The starting design is a 90-residue helical minibinder set against the glycan binding protein Y3-like domain-containing protein from Monilinia vaccinii-corymbosi.

Target sequence: MKLFNLSIFTVLSLTSSTAHADCFTTGYVGVPSLAYNQIEKICGEDLAGNLAINLSKGKCLPLQSFHYDFTIYNLKKGQNSLSVGDCVAYMKKQIACSRGGDTSYSNIGWRFVADPNAGDCLH

Starting binder: MSVKLTPEQREEARRLIRRMREESGPRAARRVVAYFRFRFKELLHDPDDPGSIYSLATRLDDISSAKNGEPVDEAEFAALLDELEAAVNA

Modelled complex:
Amino acid sequence: MKLFNLSIFTVLSLTSSTAHADCFTTGYVGVPSLAYNQIEKICGEDLAGNLAINLSKGKCLPLQSFHYDFTIYNLKKGQNSLSVGDCVAYMKKQIACSRGGDTSYSNIGWRFVADPNAGDCLH
Amino acid sequence: MSVKLTPEQREEARRLIRRMREESGPRAARRVVAYFRFRFKELLHDPDDPGSIYSLATRLDDISSAKNGEPVDEAEFAALLDELEAAVNA
Repeated sequence: MKLFNLSIFTVLSLTSSTAHADCFTTGYVGVPSLAYNQIEKICGEDLAGNLAINLSKGKCLPLQSFHYDFTIYNLKKGQNSLSVGDCVAYMKKQIACSRGGDTSYSNIGWRFVADPNAGDCLH
Repeated sequence: MSVKLTPEQREEARRLIRRMREESGPRAARRVVAYFRFRFKELLHDPDDPGSIYSLATRLDDISSAKNGEPVDEAEFAALLDELEAAVNA
């Protein structure tokens, strides 16, 4: 004769360690859906393409009450080319973090940052 | 190679430096520092001069692009902005 025990589920808050992104743990809480709608255009118009050694590119996405700052960094020891498709796919991983993300992908030689911040695009 | 900024470039550089100061810290300024370096990339090819626009902007980038969880030297960032502004105005 065995008694069935009711298991108490403890909800553990897991960071997105399996999402292939290094999430910021501090900062402004963004709205991923608003950035998702725009990232293909931003990648195509502003971020994708060739980037020389030691350079990075950025774009500010203005939203109603805050903004996203997107940055890419060339990690290769030479010129590197970023496709629009790769820009979209990897930047979406950062956007999925509630406070944004900052992740280096050594296999493709790029670092992607999505960072929601208060205020508007001032430049 | 010594390349001087045009009046238009100097004014744009001043505006970007002002925006870097107005952000809530070096992390928030990251995108503006990256844009500055990209915008003036032809003028950023004097790596042997530590006081050059190239070297100062690179050091600002190093601080603003610190990895998640690494400490950020906000005082050094502010001092480098002063030096960069002086170099832009020279």

The binder's second helix lies across the target's strands and neighbouring loops. From it, Arg27, Arg30 and Arg31 form salt bridges with target Asp115, Asp102 and Asp69, respectively, while Phe38 rests against target Leu51 and Lys57. The first helix meets the target's C-terminal end, and a loop after the third helix reaches target Cys23 and Phe24.

All structures and binding changes here are computed, with no measurement to confirm them. Each trial modifies the best design so far, and its substitutions are carried forward only if the prediction improves.

Q: How does predicted affinity change with R15K, R19K and R31K?

A: It falls sharply, and the variant cannot be placed reliably on the target. Binder Arg15 and Arg19 lie by the target's tail, while Arg31 pairs with target Asp69. Lysine preserves each charge, so arginine's reach or hydrogen bonding may matter somewhere in this set.

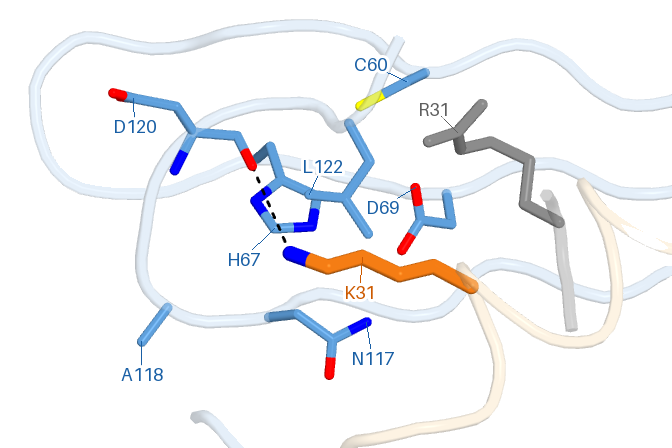
R31K near target His67, Asp69 and Asn117, with the old side chain gray, the new one orange and target residues blue. Only one of the repeated predictions is pictured each time, with dashes for its possible hydrogen bonds; the text counts only contacts that most of the models share.

Q: What do R30E, R31Y and D61M do to binding?

A: They greatly impair predicted binding, leaving no dependable pose. R30E reverses a charge facing target Asp102, and R31Y removes the charge facing target Asp69. These seem likelier causes than replacing binder Asp61, which only grazes the target.

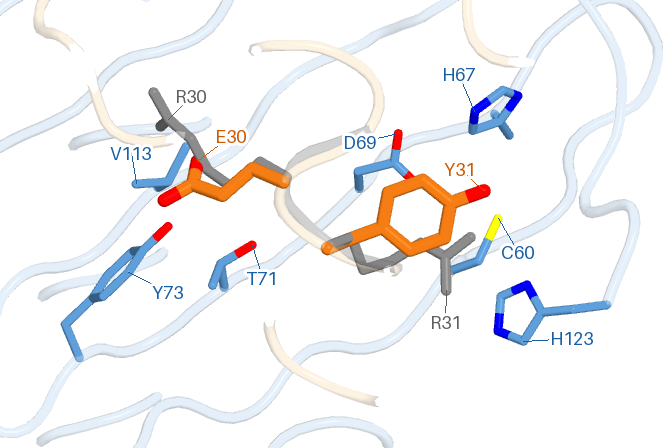
R31Y and R30E overlaid on the earlier pose, near target Asp69, Tyr73 and Val113.

Q: Would a variant with R30Y, Y54R and D61Y bind better or worse than the best design so far?

A: Much worse, by prediction, with no convincing placement. Tyrosine cannot reproduce binder Arg30's salt bridge to target Asp102. Binder Tyr54 and Asp61 make little contact, though a bulky ring at 61 could crowd the interface.

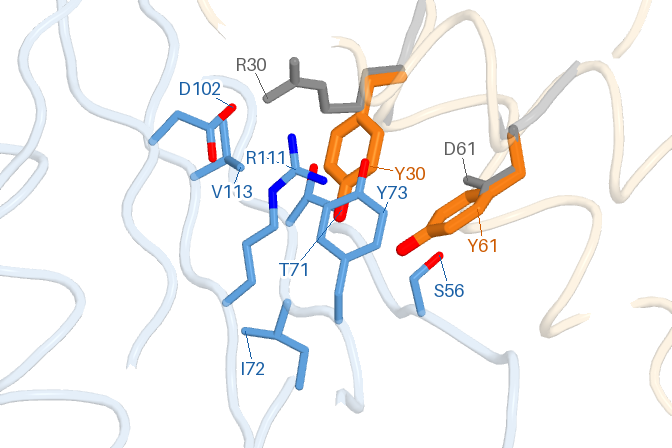
R30Y and D61Y overlaid on the earlier pose, near target Ser56, Tyr73 and Asp102.

Q: What happens to predicted affinity with R19V, D61H and N68L?

A: It drops steeply, and the pose becomes uncertain. Binder Asn68 hydrogen-bonds to the backbone of target Cys23, which a leucine side chain cannot do. Valine may also fall short of target Leu122, where binder Arg19 rests.

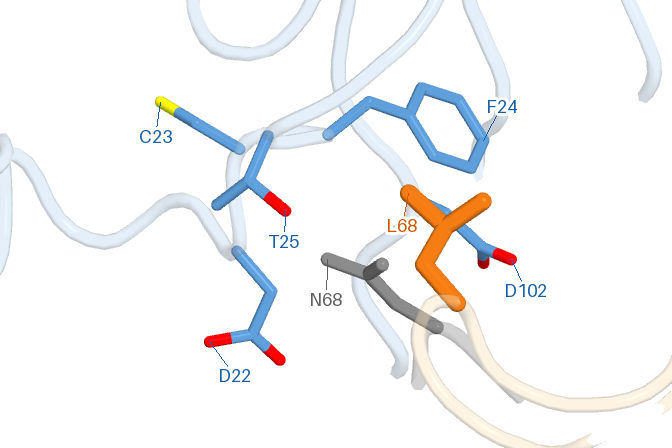
N68L overlaid on the earlier pose, beside target Cys23 and Phe24.

Q: How do F38D and A66Y affect binding?

A: They greatly enhance predicted binding, and both are carried forward. Binder Asp38 trades the ring's packing for a hydrogen bond to the backbone of target Gly58, while Tyr66 only brushes target Phe24 and Thr26. The binder also shifts: its Arg30 switches from target Asp102 to Asp115, and its Arg31 gains a hydrogen bond to target His67. This new seating may matter more than either new side chain's contacts.

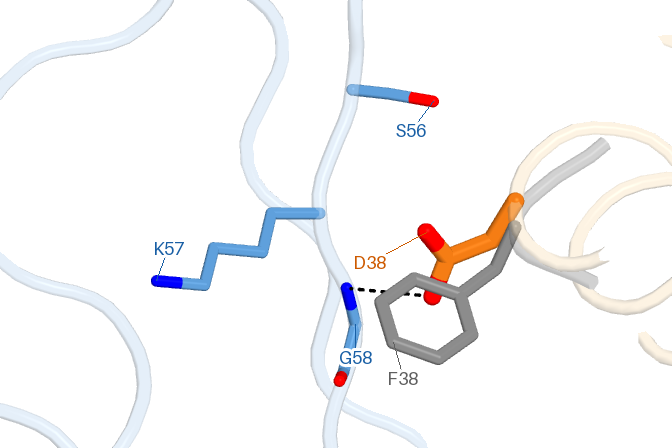
F38D beside target Ser56, Lys57 and Gly58, with the old binder overlaid on the new pose.

Q: Would R31F, K41E and Y54A make this design bind better or worse?

A: Far worse in the prediction, which finds no reliable pose. Phenylalanine cannot replace binder Arg31's hydrogen bond to target His67. Binder Lys41 and Tyr54 bond to the target backbone at Ser56 and Asn54, so separate anchors are disturbed together.

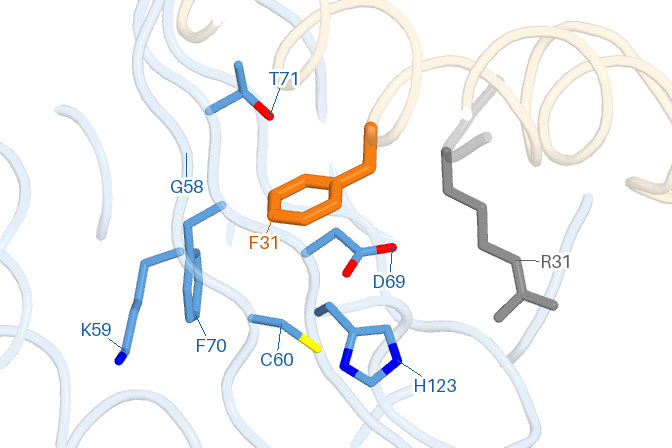
R31F near target Gly58, Lys59 and Asp69.

Q: How does predicted affinity respond to R19A, R30A and R31K?

A: It falls a long way, with no clear placement. Alanine removes binder Arg30's salt bridge to target Asp115 and hydrogen bond to Tyr73, and lysine may poorly mimic Arg31 at target His67. Binder Arg19, now marginal, probably matters less.

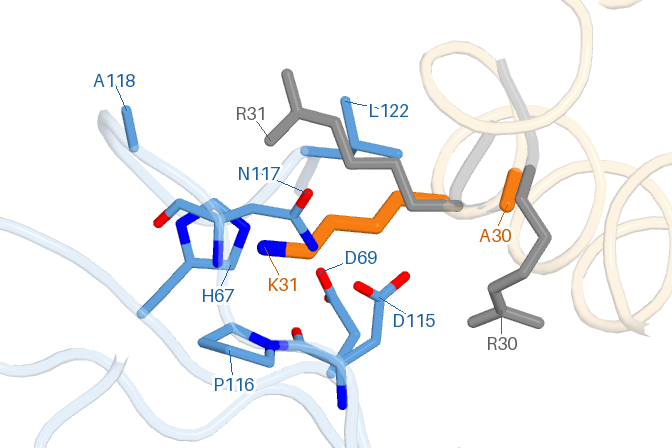
R31K and R30A overlaid on the earlier pose, near target His67, Asp115 and Asn117.

Q: What effect do K41Q, T58N and Y66A have on binding?

A: They enhance predicted binding, and all are kept. Binder Gln41 retains the hydrogen bond to target Ser56's backbone, adds one to its side chain, and nestles against Leu55. An amide, both donor and acceptor, suits that spot. Binder Asn58 has no lasting contact and the restored Ala66 very little, so K41Q is the plausible contributor, though it is not tested alone.

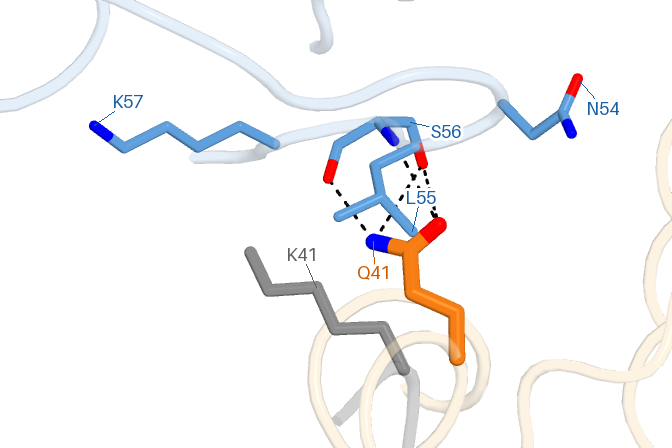
K41Q beside target Asn54, Leu55, Ser56 and Lys57.

Q: Is binding better or worse with R31V, D38E and G69V?

A: It is predicted to be much worse. Binder Val31 touches target Gly58, Lys59 and Asp69 but lacks arginine's hydrogen bonds to His67 and the Asp120 backbone. Binder Glu38 loses the bond to target Gly58, and Val69 makes no lasting contact. The pose shifts, returning binder Arg30 from target Asp115 to Asp102.

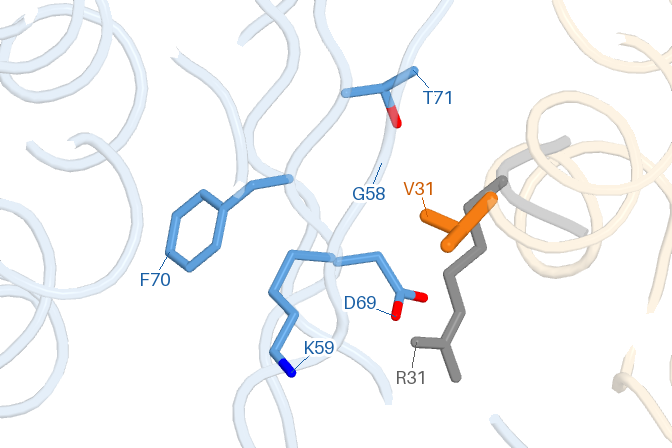
R31V near target Gly58, Lys59 and Asp69, with the old binder overlaid on the new pose.

Q: Which way does predicted affinity move with V32Y, R37N and E42K?

A: It falls sharply. Binder positions 32 and 42 still touch target Leu122 and Leu55, respectively. Asn37, however, loses arginine's hydrogen bond to target Ser56 and its packing against Tyr73, suggesting that it is too short. Binder Arg31 also loses some contact.

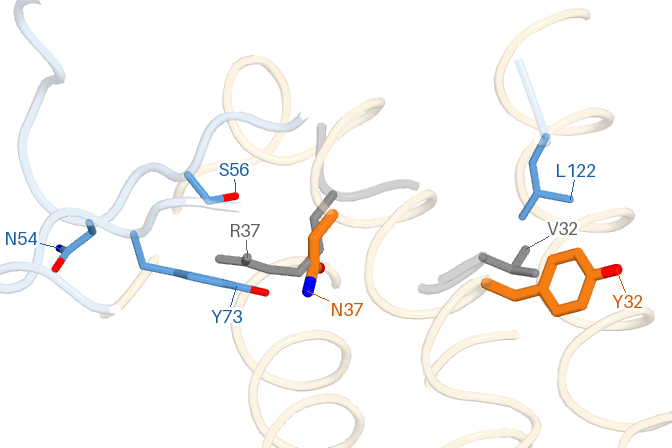
R37N and V32Y with target Asn54, Ser56, Tyr73 and Leu122.

Q: What do A28L, R30V and R31M do to binding?

A: They severely impair modelled binding, and no trustworthy pose remains. Hydrophobic side chains cannot supply binder Arg30's salt bridge to target Asp115 or Arg31's hydrogen bonds. Leucine also adds bulk where binder Ala28 just meets target Asn117.

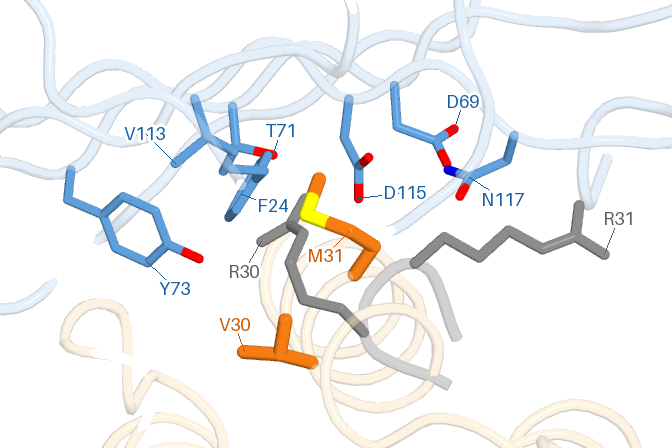
R31M and R30V near target Phe24, Asp69 and Asp115.

Q: Would the R30N, V32N and R37W variant bind better or worse?

A: Far worse, by prediction, with its placement unresolved. Asparagine at binder position 30 is polar but lacks arginine's length and charge. The other substitutions put a polar group by target Leu122 and a rigid ring where binder Arg37 reaches target Ser56. Any could contribute.

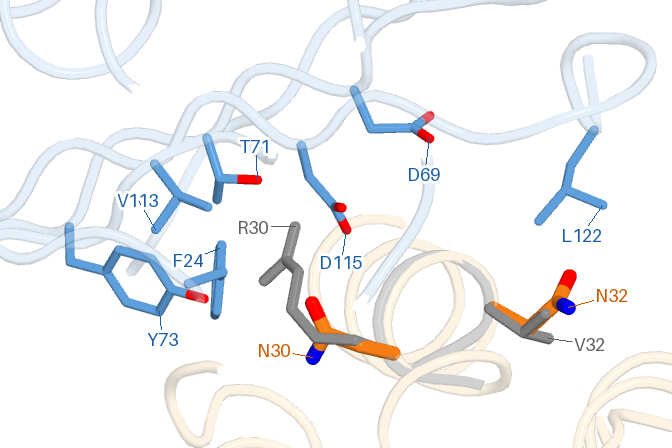
R30N and V32N overlaid on the earlier pose, near target Phe24, Asp115 and Leu122.

Q: How does predicted affinity change with R30E, D38W and S65P?

A: It drops heavily, leaving no credible pose. Glutamate probably repels target Asp115, and tryptophan replaces the aspartate bonded to target Gly58. Proline removes binder Ser65's hydroxyl, a partner for target Arg111, and may distort the third helix.

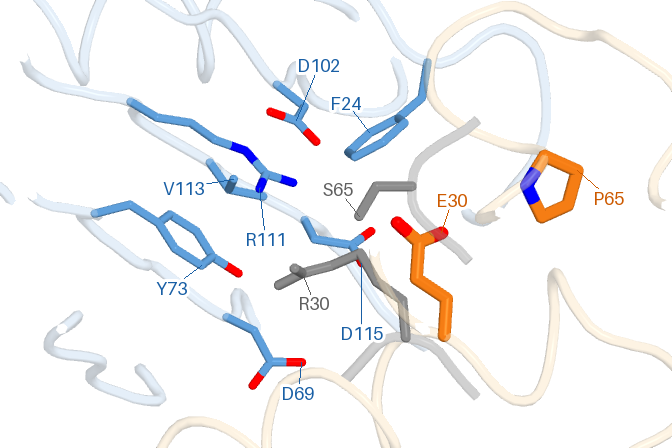
R30E and S65P near target Asp102, Arg111 and Asp115.

Q: How do R31K and Q41F affect binding?

A: They greatly weaken predicted binding, and the pose is uncertain. Lysine lacks the broad guanidinium group of binder Arg31, which bonds to target His67 and the Asp120 backbone. Phenylalanine cannot reproduce binder Gln41's bonds to target Ser56, so either substitution could be responsible.

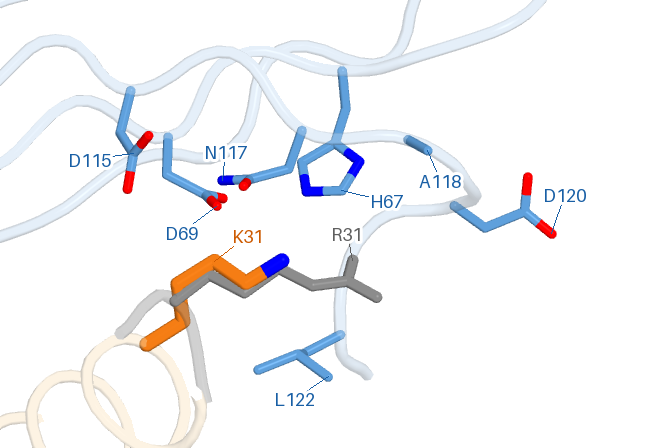
R31K among target His67, Asp69, Asn117 and Asp120.

Q: Would R27S, Q41N and K67L give better or worse binding?

A: Much worse binding is predicted, with no settled placement. Binder Arg27 pairs with target Asp115 and bonds to the backbones of Thr26 and Arg99, while binder Lys67 pairs with target Asp102. Both positive charges disappear, and the shorter amide at 41 may miss target Ser56.

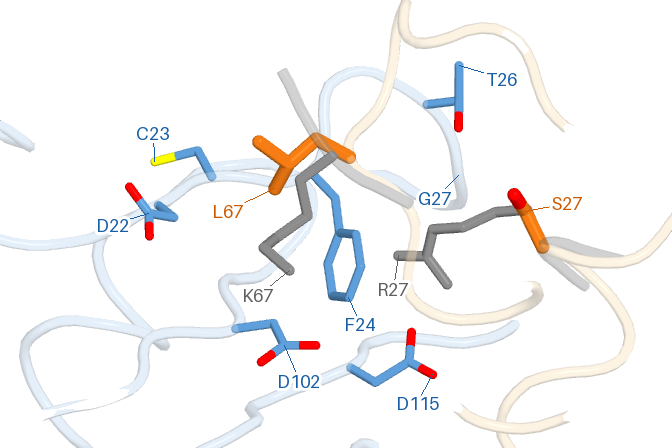
K67L and R27S overlaid on the earlier pose, near target Phe24, Asp102 and Asp115.

Q: What happens to predicted affinity with R30K and R31F?

A: It falls steeply, and no reliable pose emerges. Lysine could in principle still pair with target Asp115, but phenylalanine cannot make binder Arg31's hydrogen bonds. Whether R30K alone would be tolerated remains open.

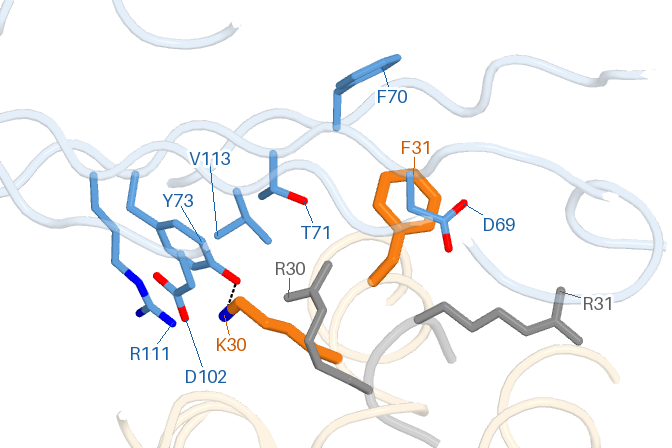
R31F and R30K near target Asp69, Tyr73 and Asp102.

Q: What do D38F, L56Y and A57V do to binding?

A: They enhance predicted binding and are carried forward. The restored binder Phe38 leans on target Lys57 in place of aspartate's bond to Gly58, and binder Arg37 gains a hydrogen bond to target Asn54's backbone. Binder Arg30 loses its bond to target Tyr73 but stays with Asp115, so that pairing does not require Asp38 here. Binder Tyr56 and Val57 have no persistent target contact, and the contacts alone do not clearly explain the gain.

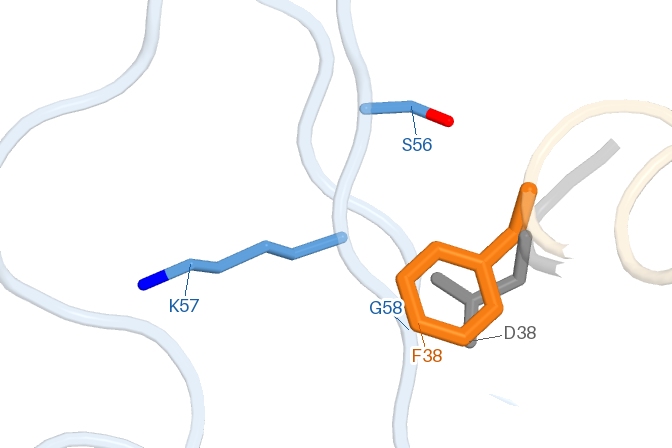
D38F beside target Ser56, Lys57 and Gly58.

Q: Would a variant with R31F, Q41N and K67F bind better or worse than the best design so far?

A: Far worse, by prediction. Binder Phe31 still touches target Asp69, Asn117 and Leu122, but without arginine's hydrogen bonds. Phe67 likewise keeps most of its packing while losing the salt bridge to target Asp102, and Asn41 no longer bonds to target Ser56. Packing alone seems insufficient.

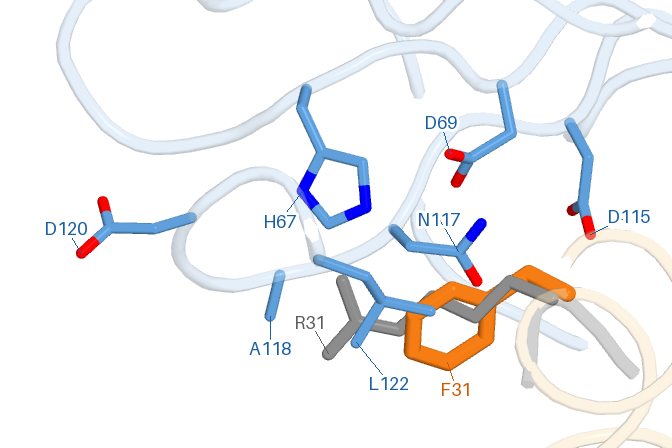
R31F among target His67, Asp69, Asn117 and Leu122.

The best design overall comes from the D38F, L56Y and A57V trial and is predicted to bind far better than the start. With positions 38 and 66 back at their original residues, its net substitutions are K41Q, L56Y, A57V and T58N.

Final binder: MSVKLTPEQREEARRLIRRMREESGPRAARRVVAYFRFRFQELLHDPDDPGSIYSYVNRLDDISSAKNGEPVDEAEFAALLDELEAAVNA

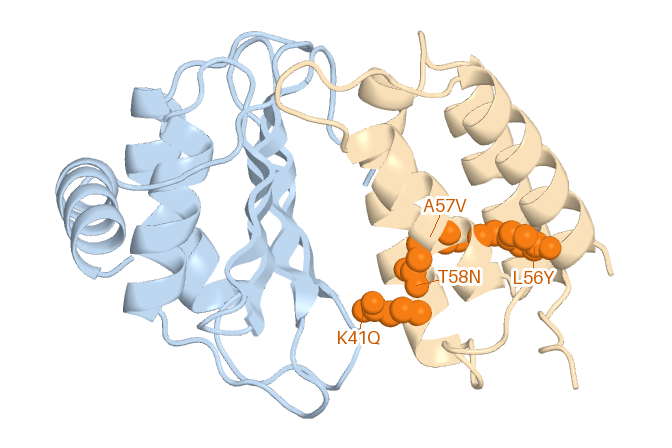
The final complex, with the target pale blue, the binder pale orange and side chains that differ from the start as orange spheres.

The predictions favor an interface built on the arginines of the binder's second helix. Arg27 and Arg30 converge on target Asp115 and Phe24, Arg31 bonds to target His67 and the Asp120 backbone, and Arg37 reaches target Asn54, Ser56 and Tyr73. Every trial replacing any of them fares far worse, although none changes just one residue.

Around that core, the predictions favor glutamine at binder position 41 for target Ser56, lysine at 67 for target Asp102, and hydrophobic contact from Val32 and Tyr35 with target Leu122. Binder Asp61 and Ser65 provide polar partners for target Arg111. Binder position 38 looks more flexible, since aspartate and phenylalanine each appear in an improved design. The substitutions to avoid are those that shorten, neutralize or reverse the charged anchors, or that exchange their hydrogen bonds for hydrophobic bulk.